The target is a DUF5640 domain-containing protein from Bacteroidales.

Target sequence: MKNILFTLFAILILTSCSKDEEDWTELNSNNIIGYWSTGIEGTHKLLSFDEDGTGSFGIYSNATPISFQMFDYKIEEGRIYIYDVYPDEKTPYYLDCKISGTTLKVETGSEAGTYKKQK

Starting minibinder: PARYLLVLRGIAFRIDDDGDIVFERVEIRIEADFTPEQVADIGSNHIVPDKDGYVYALAFRFERLN

Predicted complex (target, then binder):
């Protein structure tokens, strides 16, 4: 009658432990500044945002860039508006993302991923 | 040919002696004459000359001056 499923589920909950809530805050032109990476080995992504309103997105295989673009950006209502992308021109677009201290989570698109702030 | 400002911007990447990854922003400005064919050929380079232990990811932008 009683399910082992409840017991296994309770165990999974206990082992996950981590955080019950995310300390997500709204993006702004100050907290986004810096270099953000999803990793340092294998295939990984790098986003950078500079105080002058420019930024970059790259995909790397280990230390080798596979693709790279520069852009202008601005923060609008907690979203990142990307425009003037080069060298491969793209229609302007938004990055939907959340930030918490040194973690940046990009929700969709080719930039999607969980990034950690670098030095 | 016409007169252009070529702006190269990007990220220089290297691994230091301790095995840590180092990032640096790069900006290089070159004013010179380029033909239309040169502008088209240069404008898509994301892949990188290795120089002084750095691997460069660069984006090129031309601004015509006259």
């Amino acid at each position: 009658m009683k399910n082992i499923l409840f017991t296994l589920f309770a165990i999974l909950i206990l082992t996950s432990c981590s955080k019950d809530e995310e300390d997500w805050t709204e993006l702004n032109s100050n907290n986004i500044i810096g270099y953000w990476s999803t990793g340092i080995e294998g295939t990984h992504k790098l986003l950078s945002f500079d105080e002058d309103g420019t930024g970059s997105f790259g995909i790397y295989s280990n230390a080798t860039p596979i693709s790279f673009q520069m852009f202008d950006y601005k923060i609008e209502e907690g979203r990142i508006y990307i425009y003037d992308v080069y060298p491969d021109e793209k229609t302007p677009y938004y990055l939907d993302c959340k930030i918490s201290g040194t973690t940046l989570k990009v929700e969709t698109g080719s930039e999607a991923g969980t990034y950690k702030k670098q030095k | 040919p016409a007169r252009y400002l070529l702006v190269l911007r990007g990220i220089a990447f290297r691994i230091d002696d301790d095995g840590d990854i180092v990032f640096e922003r790069v900006e290089i400005r070159i004013e010179a004459d380029f033909t239309p064919e040169q502008v088209a050929d240069i404008g898509s380079n994301h892949i990188v000359p290795d120089k002084d232990g750095y691997v460069y990811a660069l984006a090129f932008r031309f601004e015509r001056l006259n």

Every structure and binding effect described here comes from computation, not measurement.

## Round 1: R9F/H46Y/R61N

The triple mutant R9F/H46Y/R61N is predicted to bind far worse than the starting design, which remains the running best. Beforehand, binder R9 lies against target M70, binder R61 touches target Y86 and hydrogen-bonds to the D84 backbone, and binder H46 has no stable partner. The variant cannot be placed reliably on the target, so its contacts cannot show which mutation is responsible.

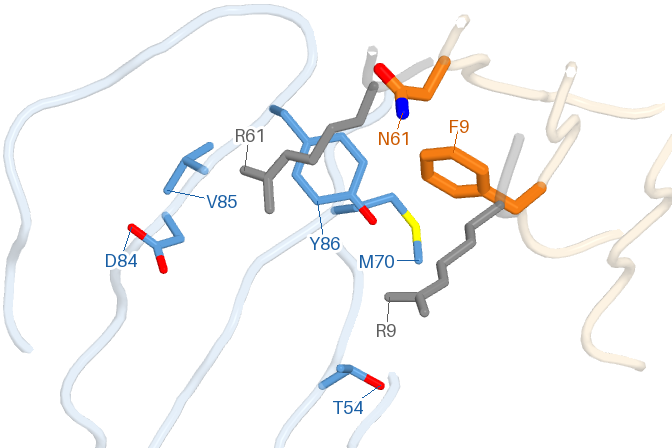
R9F and R61N near target M70, D84 and Y86, with old side chains in gray, new ones in orange and target residues in blue. Dashes in these pictures mark polar contacts in a single prediction; the text counts only contacts that most of the models share.

## Round 2: R9K

With R9K, predicted binding is about the same, and the mutation is not kept. In the binder's first strand, lysine rests on target M70 just as arginine does. Both have a long hydrocarbon stem and a positive tip, which probably makes them interchangeable here.

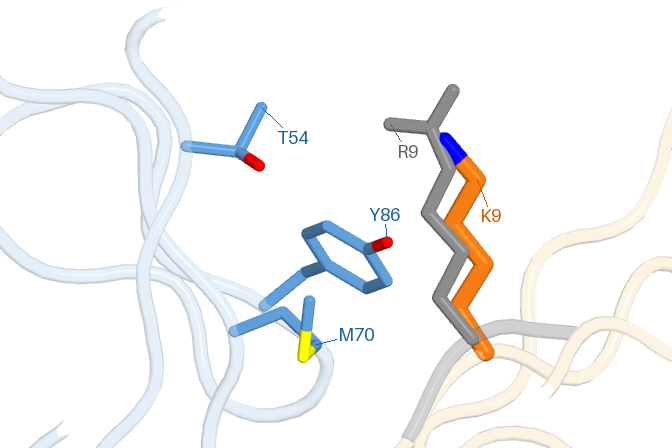
R9K beside target T54, M70 and Y86.

## Round 3: H46F

H46F is predicted to bind far better and becomes the running best. The histidine in this binder loop makes no lasting contact, whereas phenylalanine settles against S67 and F68 on a target strand. A nonpolar ring is easier to bury than histidine, and covering the target's aromatic F68 plausibly explains the gain, even though binder A59 loses contact with target M70.

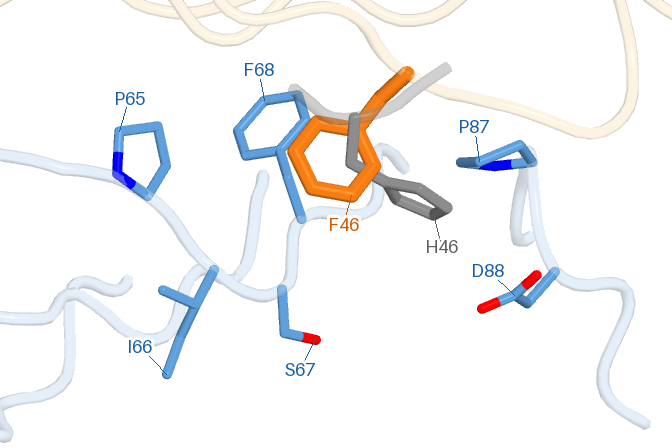
H46F with target P65, I66, S67 and F68.

## Round 4: F60P

Adding F60P gives a design predicted to bind far better again, and it is carried forward. Phenylalanine in the binder's third strand only grazes target Y86, while proline sits against target P87. Binder F46, V55 and A59 also pick up target I66, A63 and M70, respectively. These scattered gains suggest that the compact, rigid proline lets the whole face seat more closely.

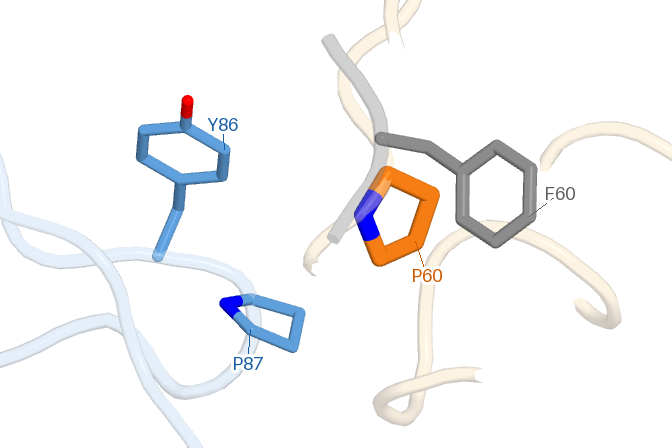
F60P next to target Y86 and P87.

## Round 5: L65I

L65I leaves predicted binding essentially unchanged and is set aside. Neither side chain at this binder loop position keeps contact with the target, consistent with a conservative swap outside the interface.

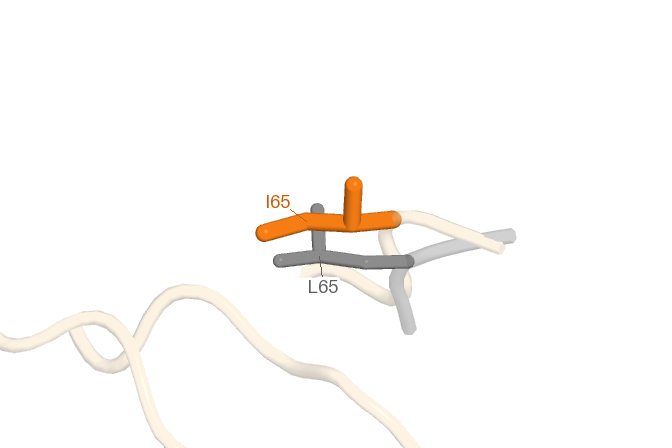
L65I, with no target residue near enough to draw.

## Round 6: F13Y/L58G/A59S

The F13Y/L58G/A59S variant is predicted to bind far worse, so the running best stands. Binder Y13 retains target Y60 and A63 and adds a hydrogen bond to target H44. Binder S59 gains target P87 and a hydrogen bond to the Y86 backbone, but leaves target F68, which binder position 58 only brushes before and after. Binder V55 and P60 lose target A63 and P87, and binder R61 loses a salt bridge to target D84.

The new hydrogen bonds evidently do not compensate. Serine may be too polar for its hydrophobic surroundings, or glycine may loosen the third strand; the round does not separate these effects.

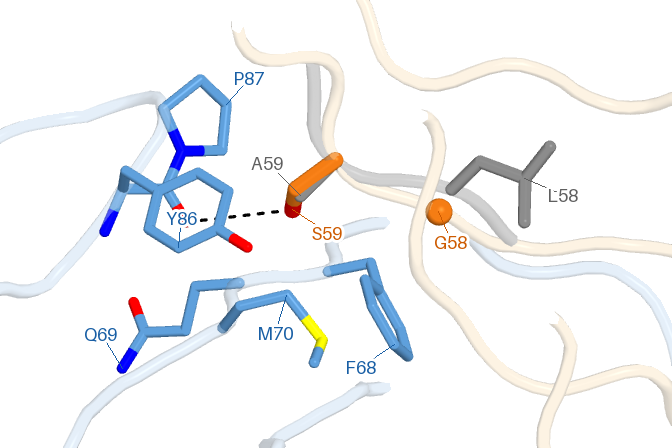
A59S and L58G near target F68, M70, Y86 and P87.

## Round 7: I11V/I21P/D50R

Together, I11V/I21P/D50R make a design predicted to bind better, and all three join the running best. In the binder's first strand, V11 keeps target F68 and trades target Y35 for L46. In the second, P21 touches target I40 as isoleucine does. Binder loop position 50, previously unengaged, now hydrogen-bonds through arginine to target T64. Elsewhere, binder D16 gains a salt bridge to target K119, and binder V55 loses target A63. Arginine's reach or valine's fit could be helping, but no single mutation can be credited.

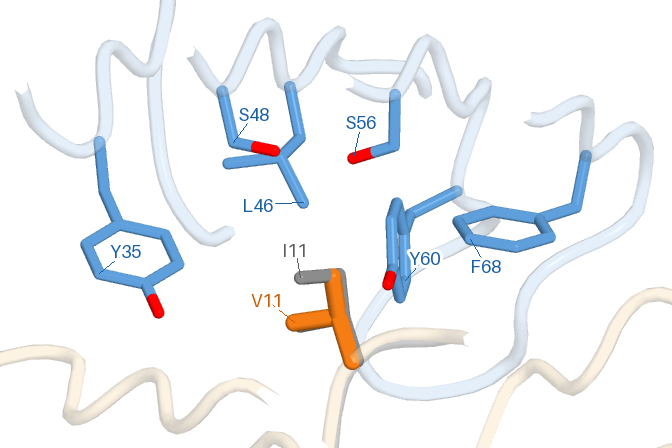
I11V among target Y35, L46 and F68.

## Round 8: V48I/A59E/R61P

V48I/A59E/R61P is predicted to bind far worse and is dropped. In the running best, binder V48 touches target P65, binder A59 nestles among target F68, M70 and Y86, and binder R61 engages target D84 and Y86. The variant yields no trustworthy bound arrangement. Burying glutamate's charge in a hydrophobic patch is a plausible cause, as is distorting the strand with a second consecutive proline.

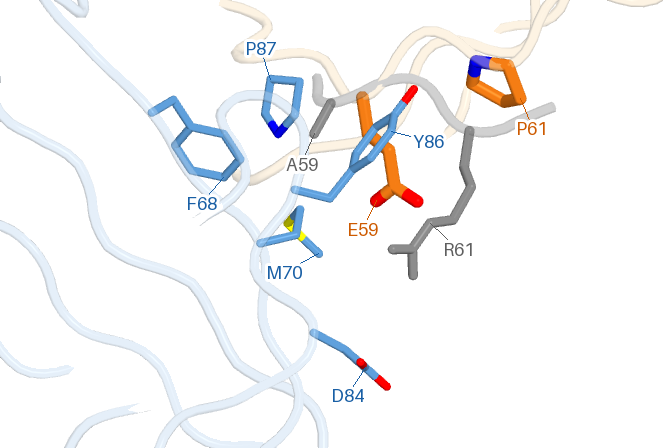
A59E and R61P with target F68, M70, D84 and Y86.

## Round 9: R9V/R25E/A59T

Predicted binding is also far worse for R9V/R25E/A59T, which is not kept. Binder R25, on the second strand, forms a salt bridge with target D50 and hydrogen-bonds to target T54, so glutamate there would probably be repelled. The other mutations put β-branched side chains at two positions facing target M70. These are only possible causes, since the variant's placement is too uncertain to read contacts from.

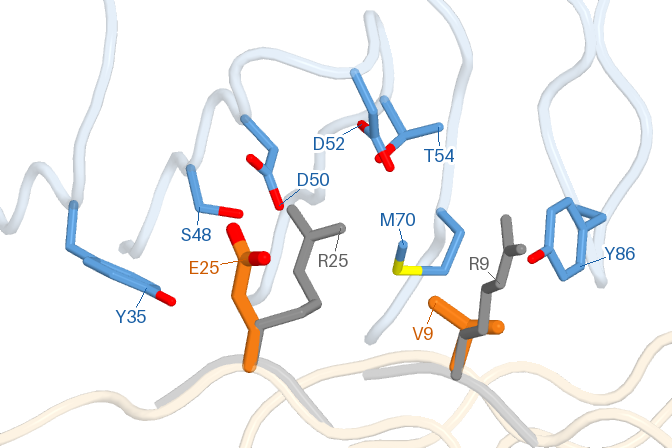
R25E and R9V, overlaid on the earlier design's pose, near target Y35, D50, T54 and M70.

## Round 10: F23R

F23R is predicted to bind about as well as the running best, which stays in place. Arginine in the binder's second strand preserves the packing against target Y35 and L46 but not Q118, so its stem apparently substitutes for much of the ring. Binder V11 loses target L46, and binder D16 and D20 lose contacts with target K119, without evident cost.

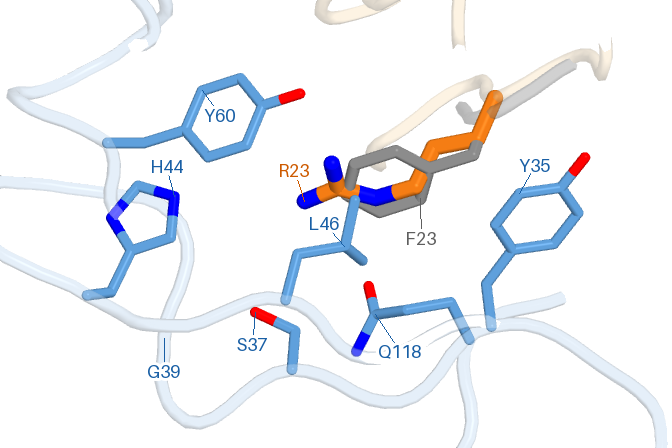
F23R beside target Y35, L46 and Q118.

## Round 11: R61D

The charge reversal R61D makes little difference to predicted binding and is not adopted. Aspartate gives up the salt bridge to target D84 but still leans on target Y86. Binder R9 gains a hydrogen bond to that tyrosine, while binder D20 parts from target K119. The D84 salt bridge seems dispensable, though the new hydrogen bond may offset its loss.

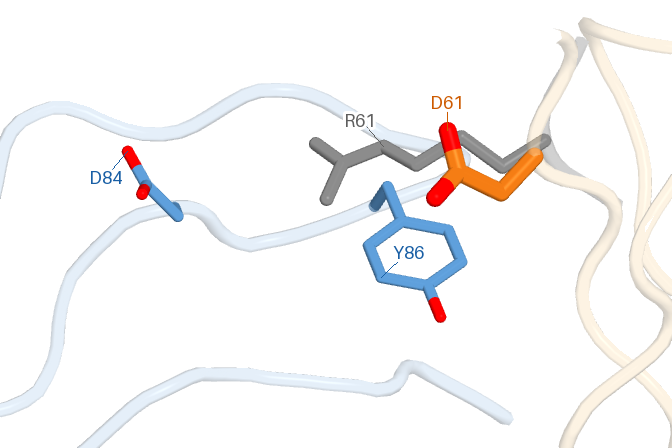
R61D facing target D84 and Y86.

## Round 12: F13A/G43A/N45Q

For F13A/G43A/N45Q, predicted binding stays level, and the running best is retained. Shortening binder F13 removes its contact with target A63. Binder positions 43, in the helix, and 45, in a loop, only skim target P87 with either side chain. Binder V11 slips off target L46, and some contacts with target K119 disappear. All three mutated positions appear peripheral.

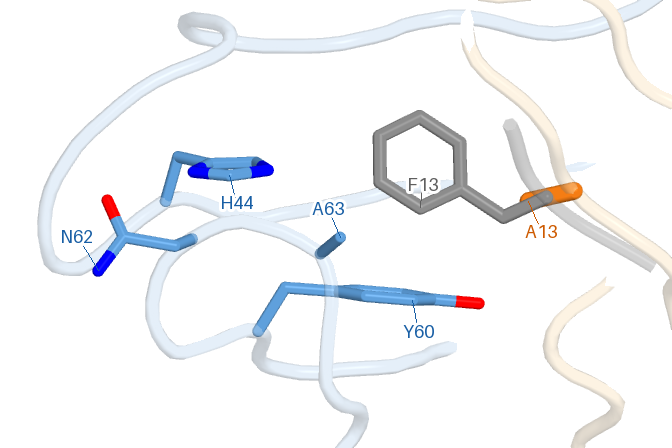
F13A near target H44, Y60 and A63.

## Round 13: F13E

F13E is predicted to bind neither better nor worse and is left out. Phenylalanine's packing against target A63 gives way to glancing contact with target Y60 and A63. Binder R25 gains a hydrogen bond to target S48, and binder V11 loses target L46. Tolerance of both alanine and glutamate suggests that this first-strand position needs no aromatic ring.

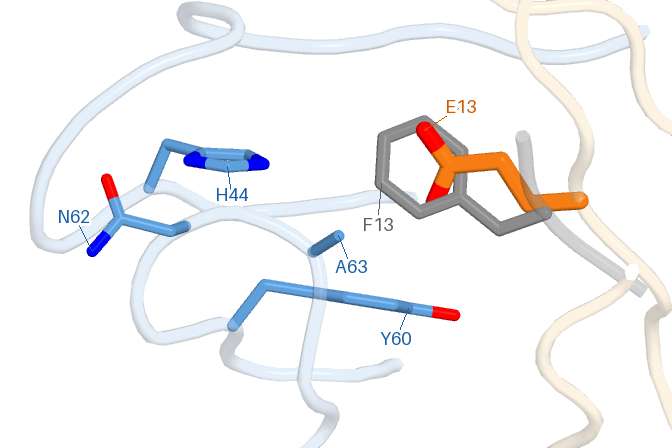
F13E alongside target H44, Y60 and A63.

## Round 14: D20S/E24I/R61W

D20S/E24I/R61W roughly matches the running best in predicted binding and does not replace it. Binder S20 lacks aspartate's salt bridge to target K119, and the one from binder D16 goes too. Binder position 24 remains at the fringe of target Y35. Binder W61 keeps target Y86 but cannot pair with D84. These salt bridges probably contribute little, as is common for charges exposed to water.

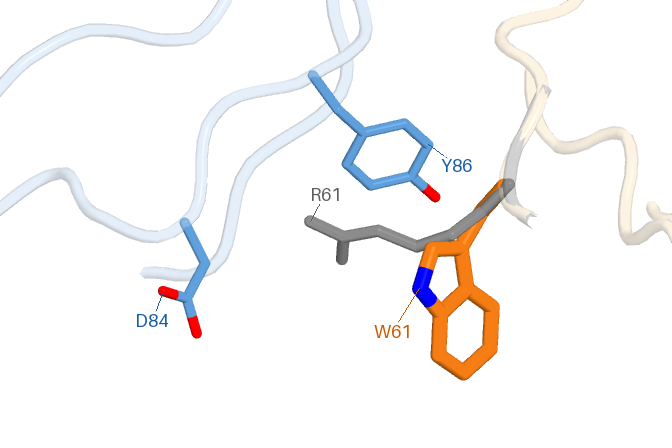
R61W with target D84 and Y86.

## Round 15: G19Y

With G19Y, the design is predicted to bind worse, so glycine stays. Either residue in the binder's second strand hardly reaches target I40. Farther away, binder D20 loses target K119 and binder F46 loses target P65, while binder F13, F23 and N45 gain contacts. This mixed picture does not explain the result; glycine may allow a backbone shape that tyrosine disfavors.

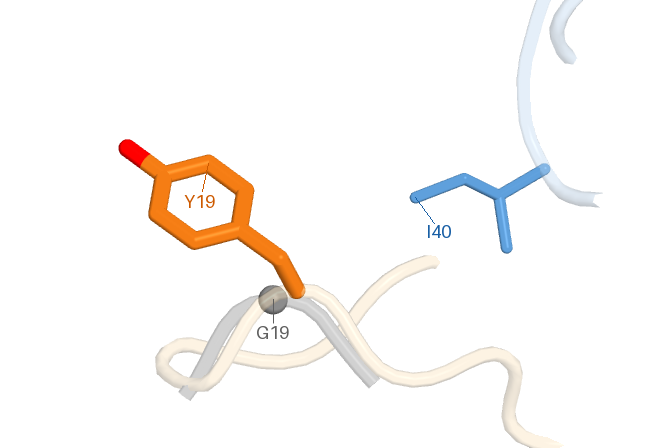
G19Y near target I40.

## Round 16: R25L/R50H/A59M

The combination R25L/R50H/A59M is predicted to bind far worse and is discarded. Binder L25 keeps a backbone hydrogen bond to target Y35 but loses arginine's links to target D50 and T54, which binder R9 takes up. Binder H50 no longer reaches target T64. Binder M59 adds target P87 to alanine's contacts, yet its neighbors P60 and R61 lose target P87 and D84. Methionine may wedge the surfaces apart, although the lost arginines could matter as much.

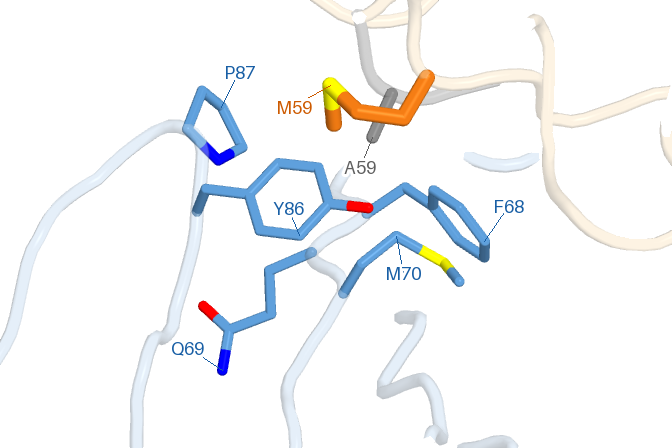
A59M among target F68, M70, Y86 and P87.

## Round 17: G10I/L58Y/A59I

Far worse binding is predicted for G10I/L58Y/A59I, leaving the running best unchanged. Binder G10 and L58 are only marginally in contact with target F68, whereas binder A59 sits directly against it. No dependable complex emerges for the variant. All three mutations add bulk, which could crowd the interface or disturb the binder's own sheet.

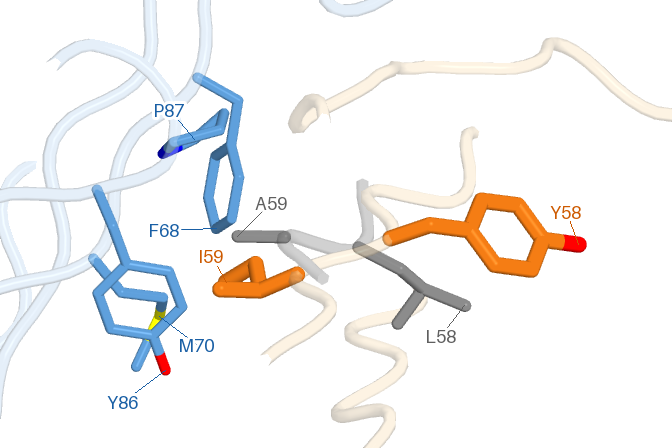
A59I and L58Y, overlaid on the earlier design's pose, near target F68, M70, Y86 and P87.

## The resulting design

The best design overall carries I11V/I21P/H46F/D50R/F60P, from rounds 3, 4 and 7. It is predicted to bind far better than the start, with a confidently modelled interface.

Final sequence: PARYLLVLRGVAFRIDDDGDPVFERVEIRIEADFTPEQVADIGSNFIVPRKDGYVYALAPRFERLN

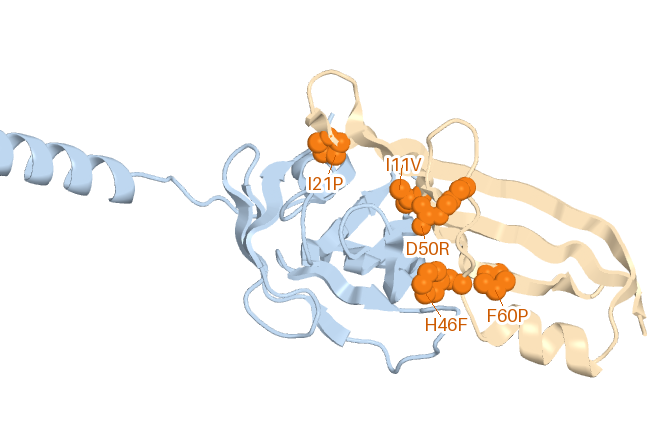
The final complex, with the target in pale blue, the binder in pale orange and side chains that differ from the start as orange spheres.

## What this target wants

The predictions favor close, nonpolar packing over the target's P65–M70 strand and neighboring Y86 and P87. The clearest preferences are phenylalanine at binder position 46 and proline at 60, each a large gain as a single mutation. Binder V11, V48, V55, A57 and A59 complete this surface. Alanine is the safest choice at 59: every variant with a larger or more polar residue there is predicted to bind far worse, although each carries other mutations too.

Around that core, the predictions favor arginine or lysine at binder position 9, over target M70, and a side chain at 23 large enough to cover target Y35 and L46. Arginines at binder positions 25 and 50, facing target D50 and T64, are worth retaining along with binder V11 and P21, though the evidence comes only from combined mutations.

Binder positions 13 and 61 accept very different side chains, and salt bridges to target D84 and K119 appear optional. The predictions argue against tyrosine at binder position 19 and, less directly, against an acidic residue opposite target D50 or changes in size at binder positions 58 and 59.